# Designing a minibinder for a bacterial GTP pyrophosphokinase

Target, a bacterial GTP pyrophosphokinase (possibly a single domain): MLEKALILAAKAHTGQVDKGGAPYILHPIRVMLACEGEKEKIVALLHDTLEDTALTAADLRRAGFPEEIVQAVCCLTRGQKEDYMDYIARICENALAARVKYADLQDNLDIRRIPNPTERDFARIRKYEQAMKRITRSVKGGREHGALDTGTL

Starting minibinder: MTREEFEREKQEAIDEAVDEFEAILDVFPDLSIEDVIAGKYSPEEQKAVAELKKVIAKTERRVKRLRKKLR

Predicted starting complex, target first:
Amino acid sequence: MLEKALILAAKAHTGQVDKGGAPYILHPIRVMLACEGEKEKIVALLHDTLEDTALTAADLRRAGFPEEIVQAVCCLTRGQKEDYMDYIARICENALAARVKYADLQDNLDIRRIPNPTERDFARIRKYEQAMKRITRSVKGGREHGALDTGTL
Amino acid sequence: MTREEFEREKQEAIDEAVDEFEAILDVFPDLSIEDVIAGKYSPEEQKAVAELKKVIAKTERRVKRLRKKLR
């Protein structure tokens, strides 16, 4: 299933680029490689597909992804009018989604890929740092309970 | 090794793997979303899938070795 997730994400993001002009698929790949579990890797590869592509949750089910994975990808998909910190709080309620969001935020905070950052870029970085603090508390709290699942920390 | 050294070397392993993935992913220009959902790959595409799996496994082993050095 990991290979199917990779190819599906790569095809769905075809033609999309990041702010630096690189193929967008490279971001999900970096997030996937930062995760240690197979479920986390699959969710990482798919995490932007429902938000940024024509893929649907039904497509993911037809592809044979388990419901736990489909629900984590849905959880990581922000509603059109959803407040960002409400979205983060909702993610914190799903341990699989939270572990993937941690890796996602780490990749997004890598300023080496933002040449000549603007005030808008700095505002986004501050938002991501706030989100990272919230996610980190959730993952560390889960660590005391069943944190062996998050071996990337 | 230090936490800083570990994070730097982990990032280098990831960067190298990303370059390998980009090169391999160029094999699939004619593959449709529906073919991927159905798991329908040509022999050439199946070979590329096997290479993607090898890159993942290699990268995981490298990071695991690095983590064992963390003190």

All structures and outcomes here are computed predictions, and none has been verified by experiment.

## The hydrophobic faces of binder helices 1 and 3

Is D19A+I56F predicted to improve the starting design's binding to the target?

Yes. In binder helix 3, I56 rests against the target's L2 and M32, while F56 also reaches E3 and L6. The larger ring probably fills this mostly hydrophobic patch better. Position 19 makes no lasting contact either way, though its mutation may contribute. This candidate becomes the best design so far.

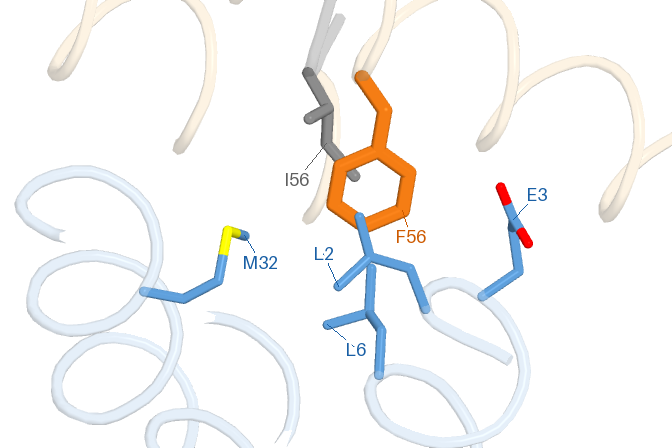
I56F beside the target's L2, E3, L6 and M32, with the old side chain gray, the new one orange and target residues blue. Only one of the repeated predictions is pictured each time, with dashes for its possible hydrogen bonds; the description keeps to bonds found in a majority of the models.

Would I14M+E22M+K40N+T59F be expected to bind any differently from the best design so far?

Yes, more strongly. In binder helix 1, M14 adds the target's A34 to its contact with L33, and M22 adds I25 to L26. F59 lies against the target's L33, which threonine only grazed, and N40 stays clear. Better nonpolar coverage is the likely shared benefit, and all four mutations are carried forward.

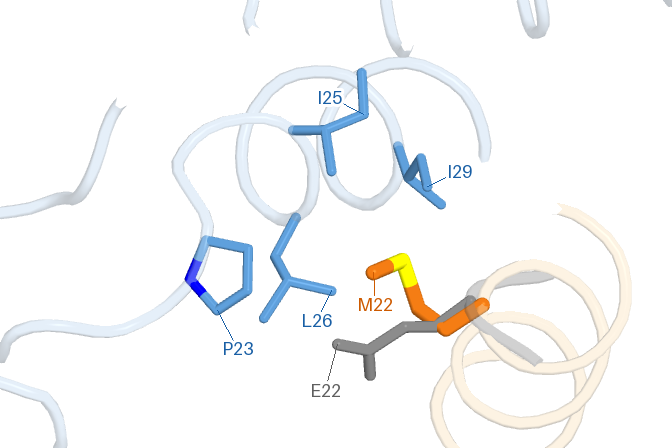
E22M beside the target's P23, I25, L26 and I29.

## Binder position 21 and the edges of the interface

Is the F21L+G39D+Y41W+E60D variant predicted to bind less or more avidly than the best design so far?

Equally avidly, more or less. The binder's L21 only brushes the target's L6, I29 and M32, where phenylalanine sat snugly. However, D39 gains a salt bridge to the target's K4, W41 settles against I7, and D60 still pairs with K41. Gains and losses may cancel, and the candidate is set aside.

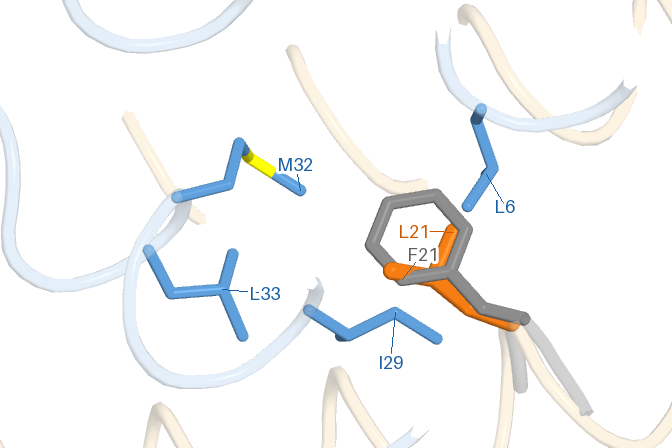
F21L beside the target's L6, I29, M32 and L33.

Does K10I+F21L+L31Y+E60Y improve predicted binding?

No, it makes it far worse. The binder's L21 again loosens its hold, and Y60 trades the salt bridge with the target's K41 for packing against K41 and L33. I10 is out of contact, while Y31 keeps the loop's backbone hydrogen bond to the target's K11. F21L was tolerated before, so the other mutations or the combination are probably responsible. None is kept.

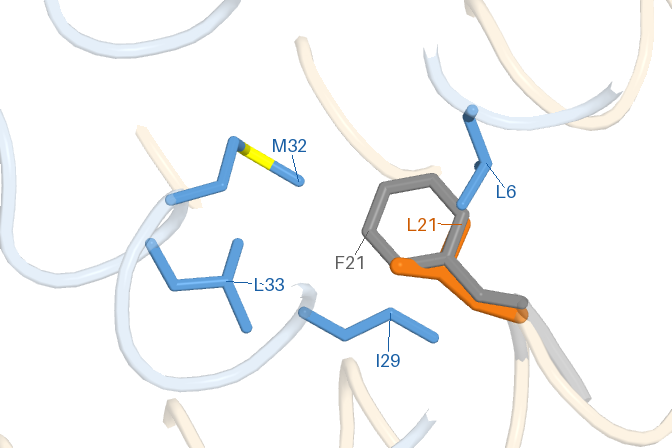
F21L with the target's L6, I29, M32 and L33 around it.

Would F21M+V36L+I37M+E60S change the modelled strength of binding?

Yes, it weakens it, and the binder sits differently. In helix 2, L36 exchanges the target's L8 for K11, and M37 loses R62. The binder's M21 leaves the target's I29 and M32, touching L6 and A10, and S60 gives up the salt bridge. Reshaping several close-fitting side chains may unseat the binder, so the candidate is dropped.

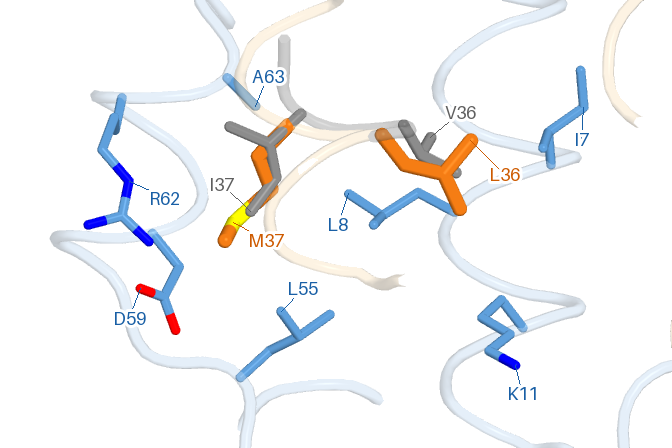
I37M and V36L near the target's I7, L8, K11, D59, R62 and A63.

## Binder helix 3 and the target's charged residues

Should M22I+F56Y+E60M+R67K bind less or more avidly than the best design so far, according to the predictions?

About equally. The binder's I22 keeps the target's L26 but loses I25, and Y56 keeps L2 but exchanges E3, L6 and M32 for K41. M60 touches the target's K41 without a charge pair, and K67 preserves the salt bridge to E36. New helix 1 contacts with the target's I29 and L33 may compensate. Nothing is adopted.

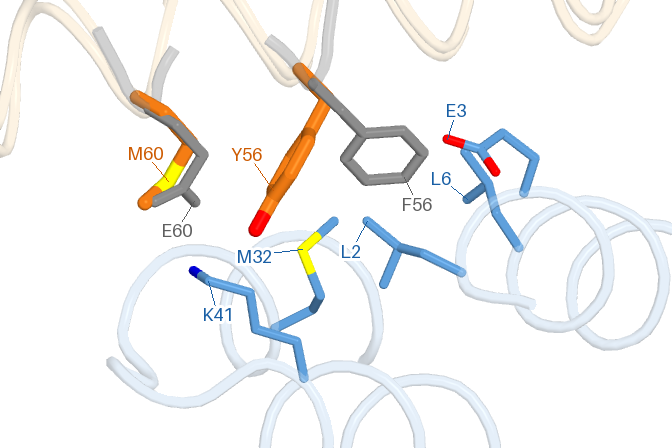
F56Y and E60M beside the target's L2, E3, L6, M32 and K41.

Is E51A+K53R+E60D+K64A expected to improve binding?

No, it's roughly neutral. The binder's R53 forms a salt bridge with the target's E3, which lysine merely leaned against, but the shorter D60 hardly reaches K41. Positions 51 and 64 make no lasting contact. One charge pair in effect replaces another, and the candidate is not kept.

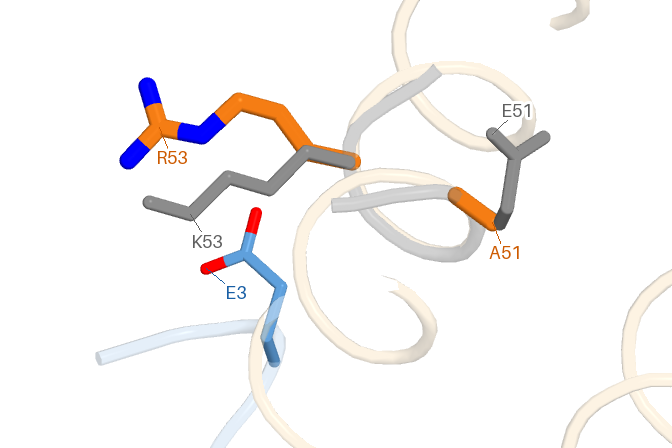
K53R and E51A shown with the target's E3.

Would K10L+K53R make a difference to predicted binding?

No, essentially none. The binder's R53 again pairs with the target's E3, while L10 loses a faint contact with L33 and A34. The added salt bridge seems to be worth little here, perhaps because water competes for exposed charges. Neither mutation is retained.

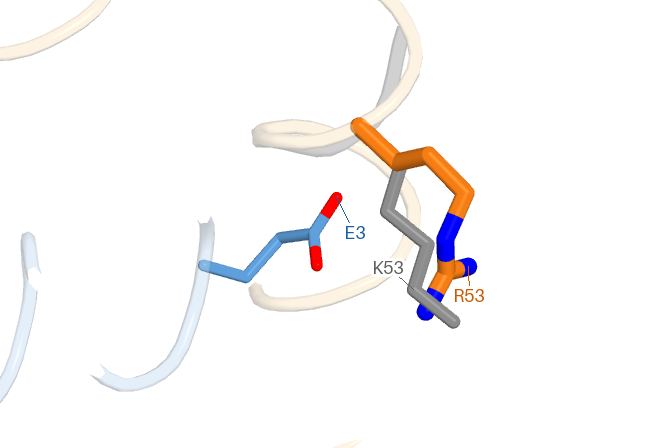
K53R next to the target's E3.

## Binder helix 1 and the loop that follows it

Is T2N+V18T+P29D+K53R modelled to bind less or more avidly than the best design so far?

More avidly. The binder's T18 settles against the target's I29, which valine only skimmed. In the loop, D29 gains a backbone hydrogen bond to the target's K11, which proline scarcely touched. R53 pairs with the target's E3, and N2 makes no contact. Since K53R brought no gain in earlier candidates, positions 18 and 29 are likelier contributors. All four mutations are carried forward.

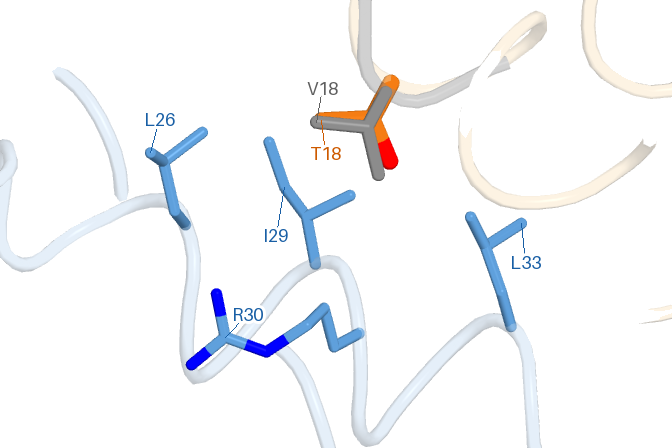
V18T beside the target's L26, I29, R30 and L33.

Does R3N+A17M+A38L+F59W improve binding in the predictions?

No, it's about level. The binder's W59 still covers the target's L33 and adds a hydrogen bond to its backbone, but M17 touches L33 less than alanine did. N3 and L38 have little or no contact. The extra bulk around the target's L33 brings no apparent net benefit and is not adopted.

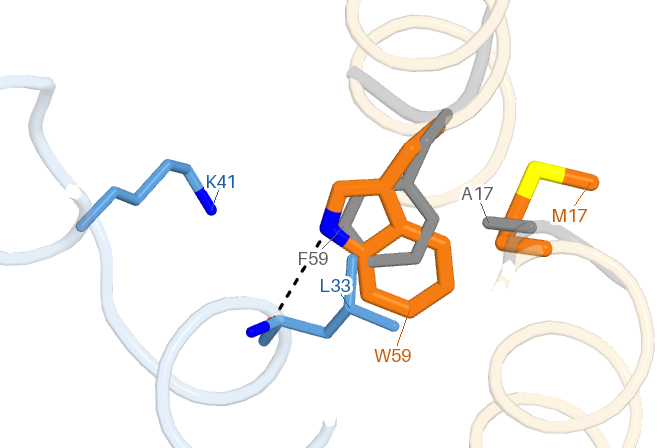
F59W and A17M near the target's L33 and K41.

Would E4A+E12K+F21L+Q46E be expected to alter binding?

No, not appreciably. Binder positions 4, 12 and 46 stay off the target. L21 retains the target's L6 but loses I29, M32 and L33, and the contacts do not explain why this costs so little. The best design so far stands.

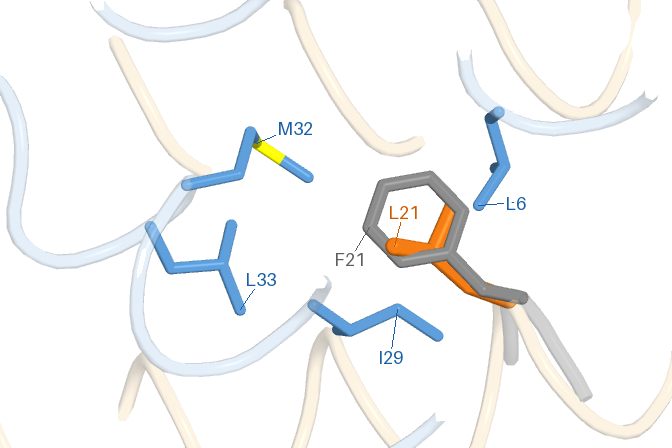
F21L facing the target's L6, I29, M32 and L33.

## Binder helix 2 and its flanking loops

Is L31F+E34Q+Y41I+E60D predicted to bind less or more avidly than the best design so far?

Less avidly. The binder's F31 touches the target's T14 and loses the backbone hydrogen bond to K11. Q34 escapes the like charge of the target's D59 but forfeits the salt bridge to R62. I41 meets the target's I7, and D60 still pairs with K41. The binder moves, drawing F21 away from the target's L6 and M32, possibly because those polar anchors are gone. The candidate is discarded.

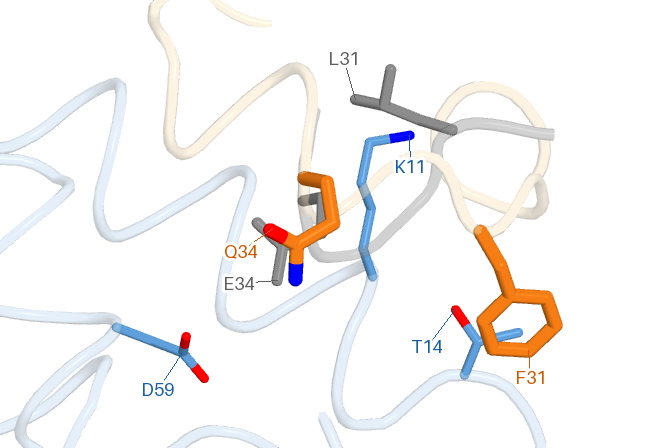
L31F and E34Q near the target's K11, T14 and D59, with the old binder superimposed on the new pose.

Does F28M+V36I+I37Y+R53L improve modelled binding?

No, it makes it much worse. The binder's M28 stays against the target's I7 but loses the backbone hydrogen bond to K11, and L53 cannot pair with E3. I36 and Y37 add contacts with the target's K11 and L8, respectively, yet the binder's I33 loses A12. Crowding along helix 2 could be involved, though no mutation is tested alone. None is kept.

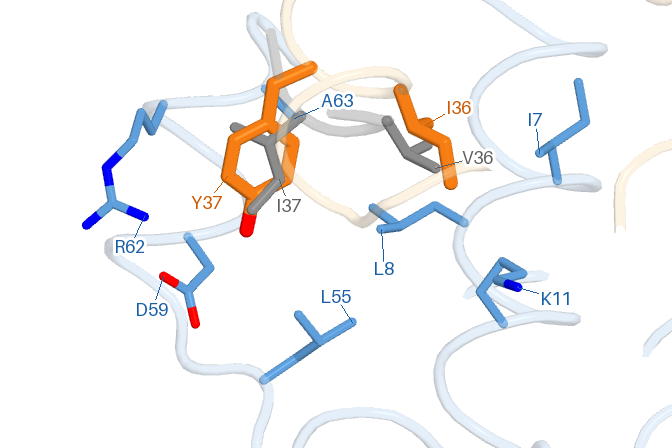
I37Y and V36I near the target's I7, L8, K11, D59, R62 and A63.

Would E7N+Y41Q leave predicted binding any different?

No, essentially the same. The binder's E7 only grazes the target's G151, as Y41 does K4 and I7, and both replacements lose touch. These marginal contacts appear dispensable, and the best design so far is unchanged.

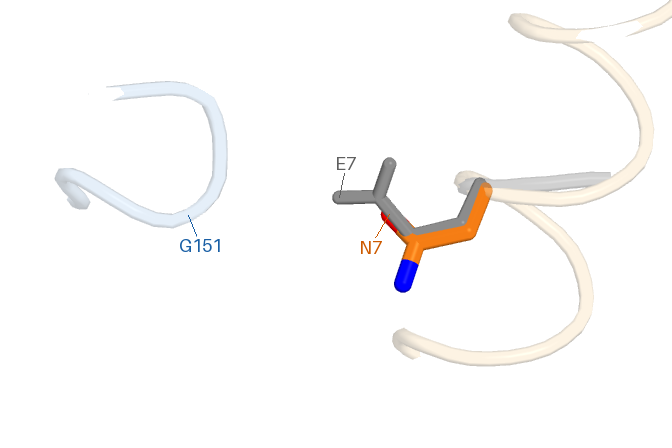
E7N shown with the target's G151.

## Around the target's L6, L8 and L33

Is M14P+F59V expected to bind less or more avidly than the best design so far?

Less avidly. Both new binder residues still touch the target's L33, but P14 loses R30. Proline may distort helix 1, and valine offers less surface than phenylalanine and favors helices less. Either could explain the decline, and both are left behind.

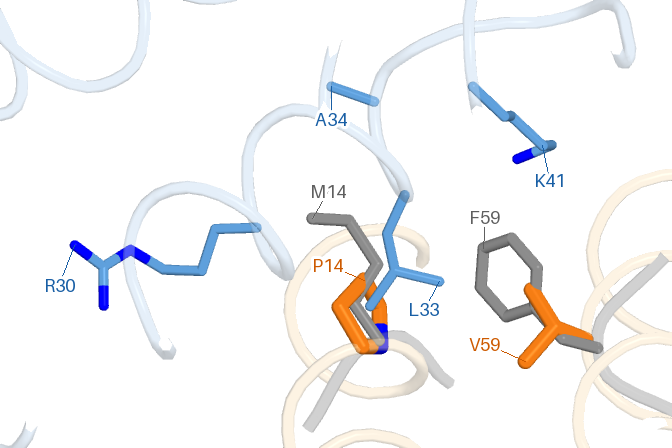
M14P and F59V near the target's R30, L33, A34 and K41.

Is E7Q+M14H+F21M+E60G predicted to improve binding?

No, it's roughly neutral. The binder's M21 preserves phenylalanine's contacts with the target's L6, I29, M32 and L33, while Q7 is out of contact. H14 loses the target's R30 and G60 loses K41, suggesting that neither contact alone explains the earlier setbacks. The candidate is set aside.

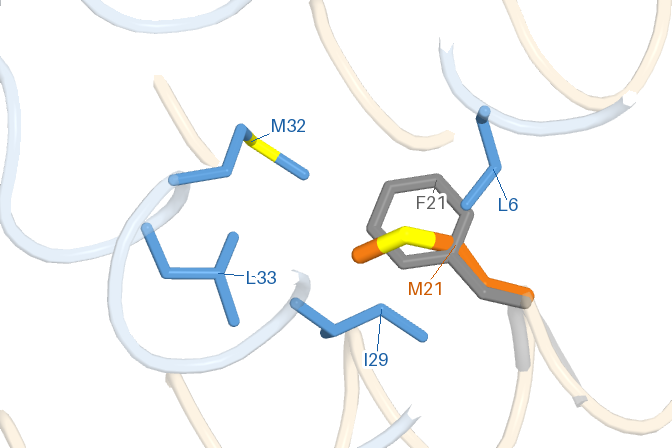
F21M beside the target's L6, I29, M32 and L33.

Would F21L+L52E+R53N+R67L bind any differently in the predictions?

No, hardly at all. The binder's L21 keeps only the target's L6, and N53 and L67 give up salt bridges to E3 and E36. E52 still lies against the target's L6 and I7, presumably through its nonpolar stem. The contacts leave this tolerance unexplained, and nothing is carried forward.

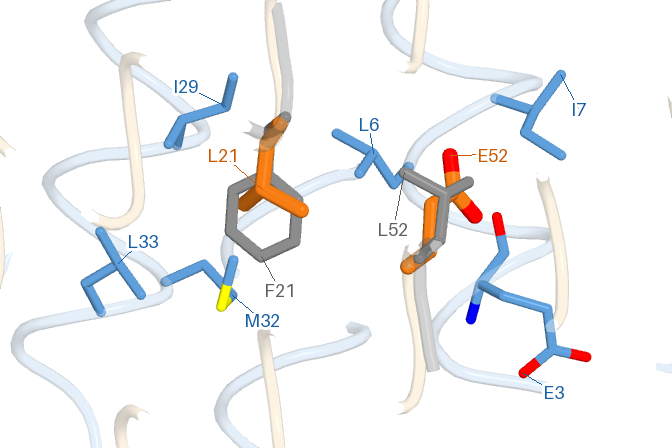
F21L and L52E near the target's E3, L6, I7, I29, M32 and L33.

Is A17T+I33T+Y41F+E60D modelled to bind less or more avidly than the best design so far?

About as avidly. The binder's T17 keeps the target's L33, and T33 keeps L8, K11 and A12, perhaps because threonine is branched like isoleucine. F41 and D60 only brush the target's I7 and K41, respectively. These mutations are not adopted.

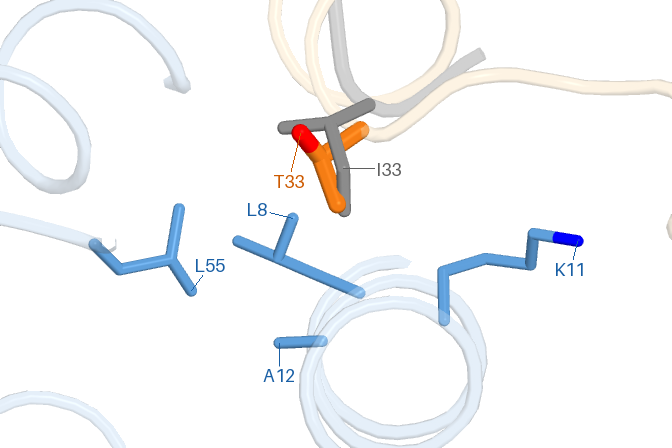
I33T beside the target's L8, K11, A12 and L55.

## What the target wants from a binder

The best design overall is T2N+I14M+V18T+D19A+E22M+P29D+K40N+K53R+I56F+T59F. It is predicted to bind far better than the start, with a confidently modelled interface.

Final sequence: MNREEFEREKQEAMDEATAEFMAILDVFDDLSIEDVIAGNYSPEEQKAVAELRKVFAKFERRVKRLRKKLR

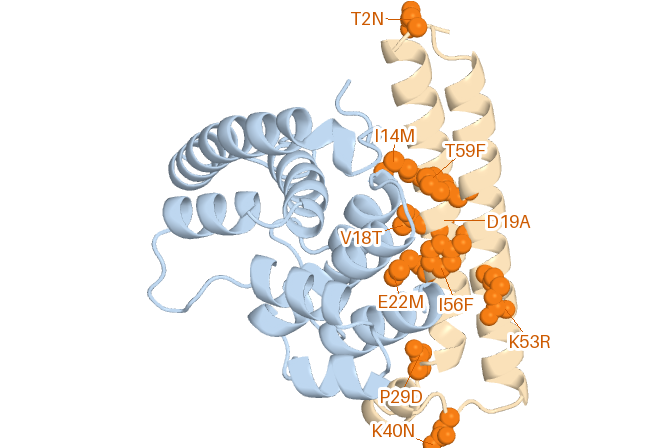
The final complex, with the target pale blue, the binder pale orange and side chains that differ from the start as orange spheres.

The predictions favor broad nonpolar coverage of the target's helices. The binder's F56 covers the target's L2, L6 and M32, with F59 and M14 against L33, M22 against I25 and L26, and T18 against I29. These arrived in groups, so individual credit is uncertain. The binder's F21 and L25 fill out this face, although position 21 can accept leucine or methionine.

They also favor preserving the backbone hydrogen bonds from binder positions 28, 29 and 31 to the target's K11, and keeping the branched V36 and I37 in helix 2. The binder's E34 pairs with the target's R62, and the only candidate that changes it fares worse. Salt bridges from the binder's R53, E60 and R67 to the target's E3, K41 and E36 look more expendable.

Changes best avoided, since they appear only in candidates predicted to bind more weakly, include aromatic residues at binder position 31, methionine at 28, larger side chains at 36 and 37, tyrosine at 60, and proline at 14 combined with valine at 59.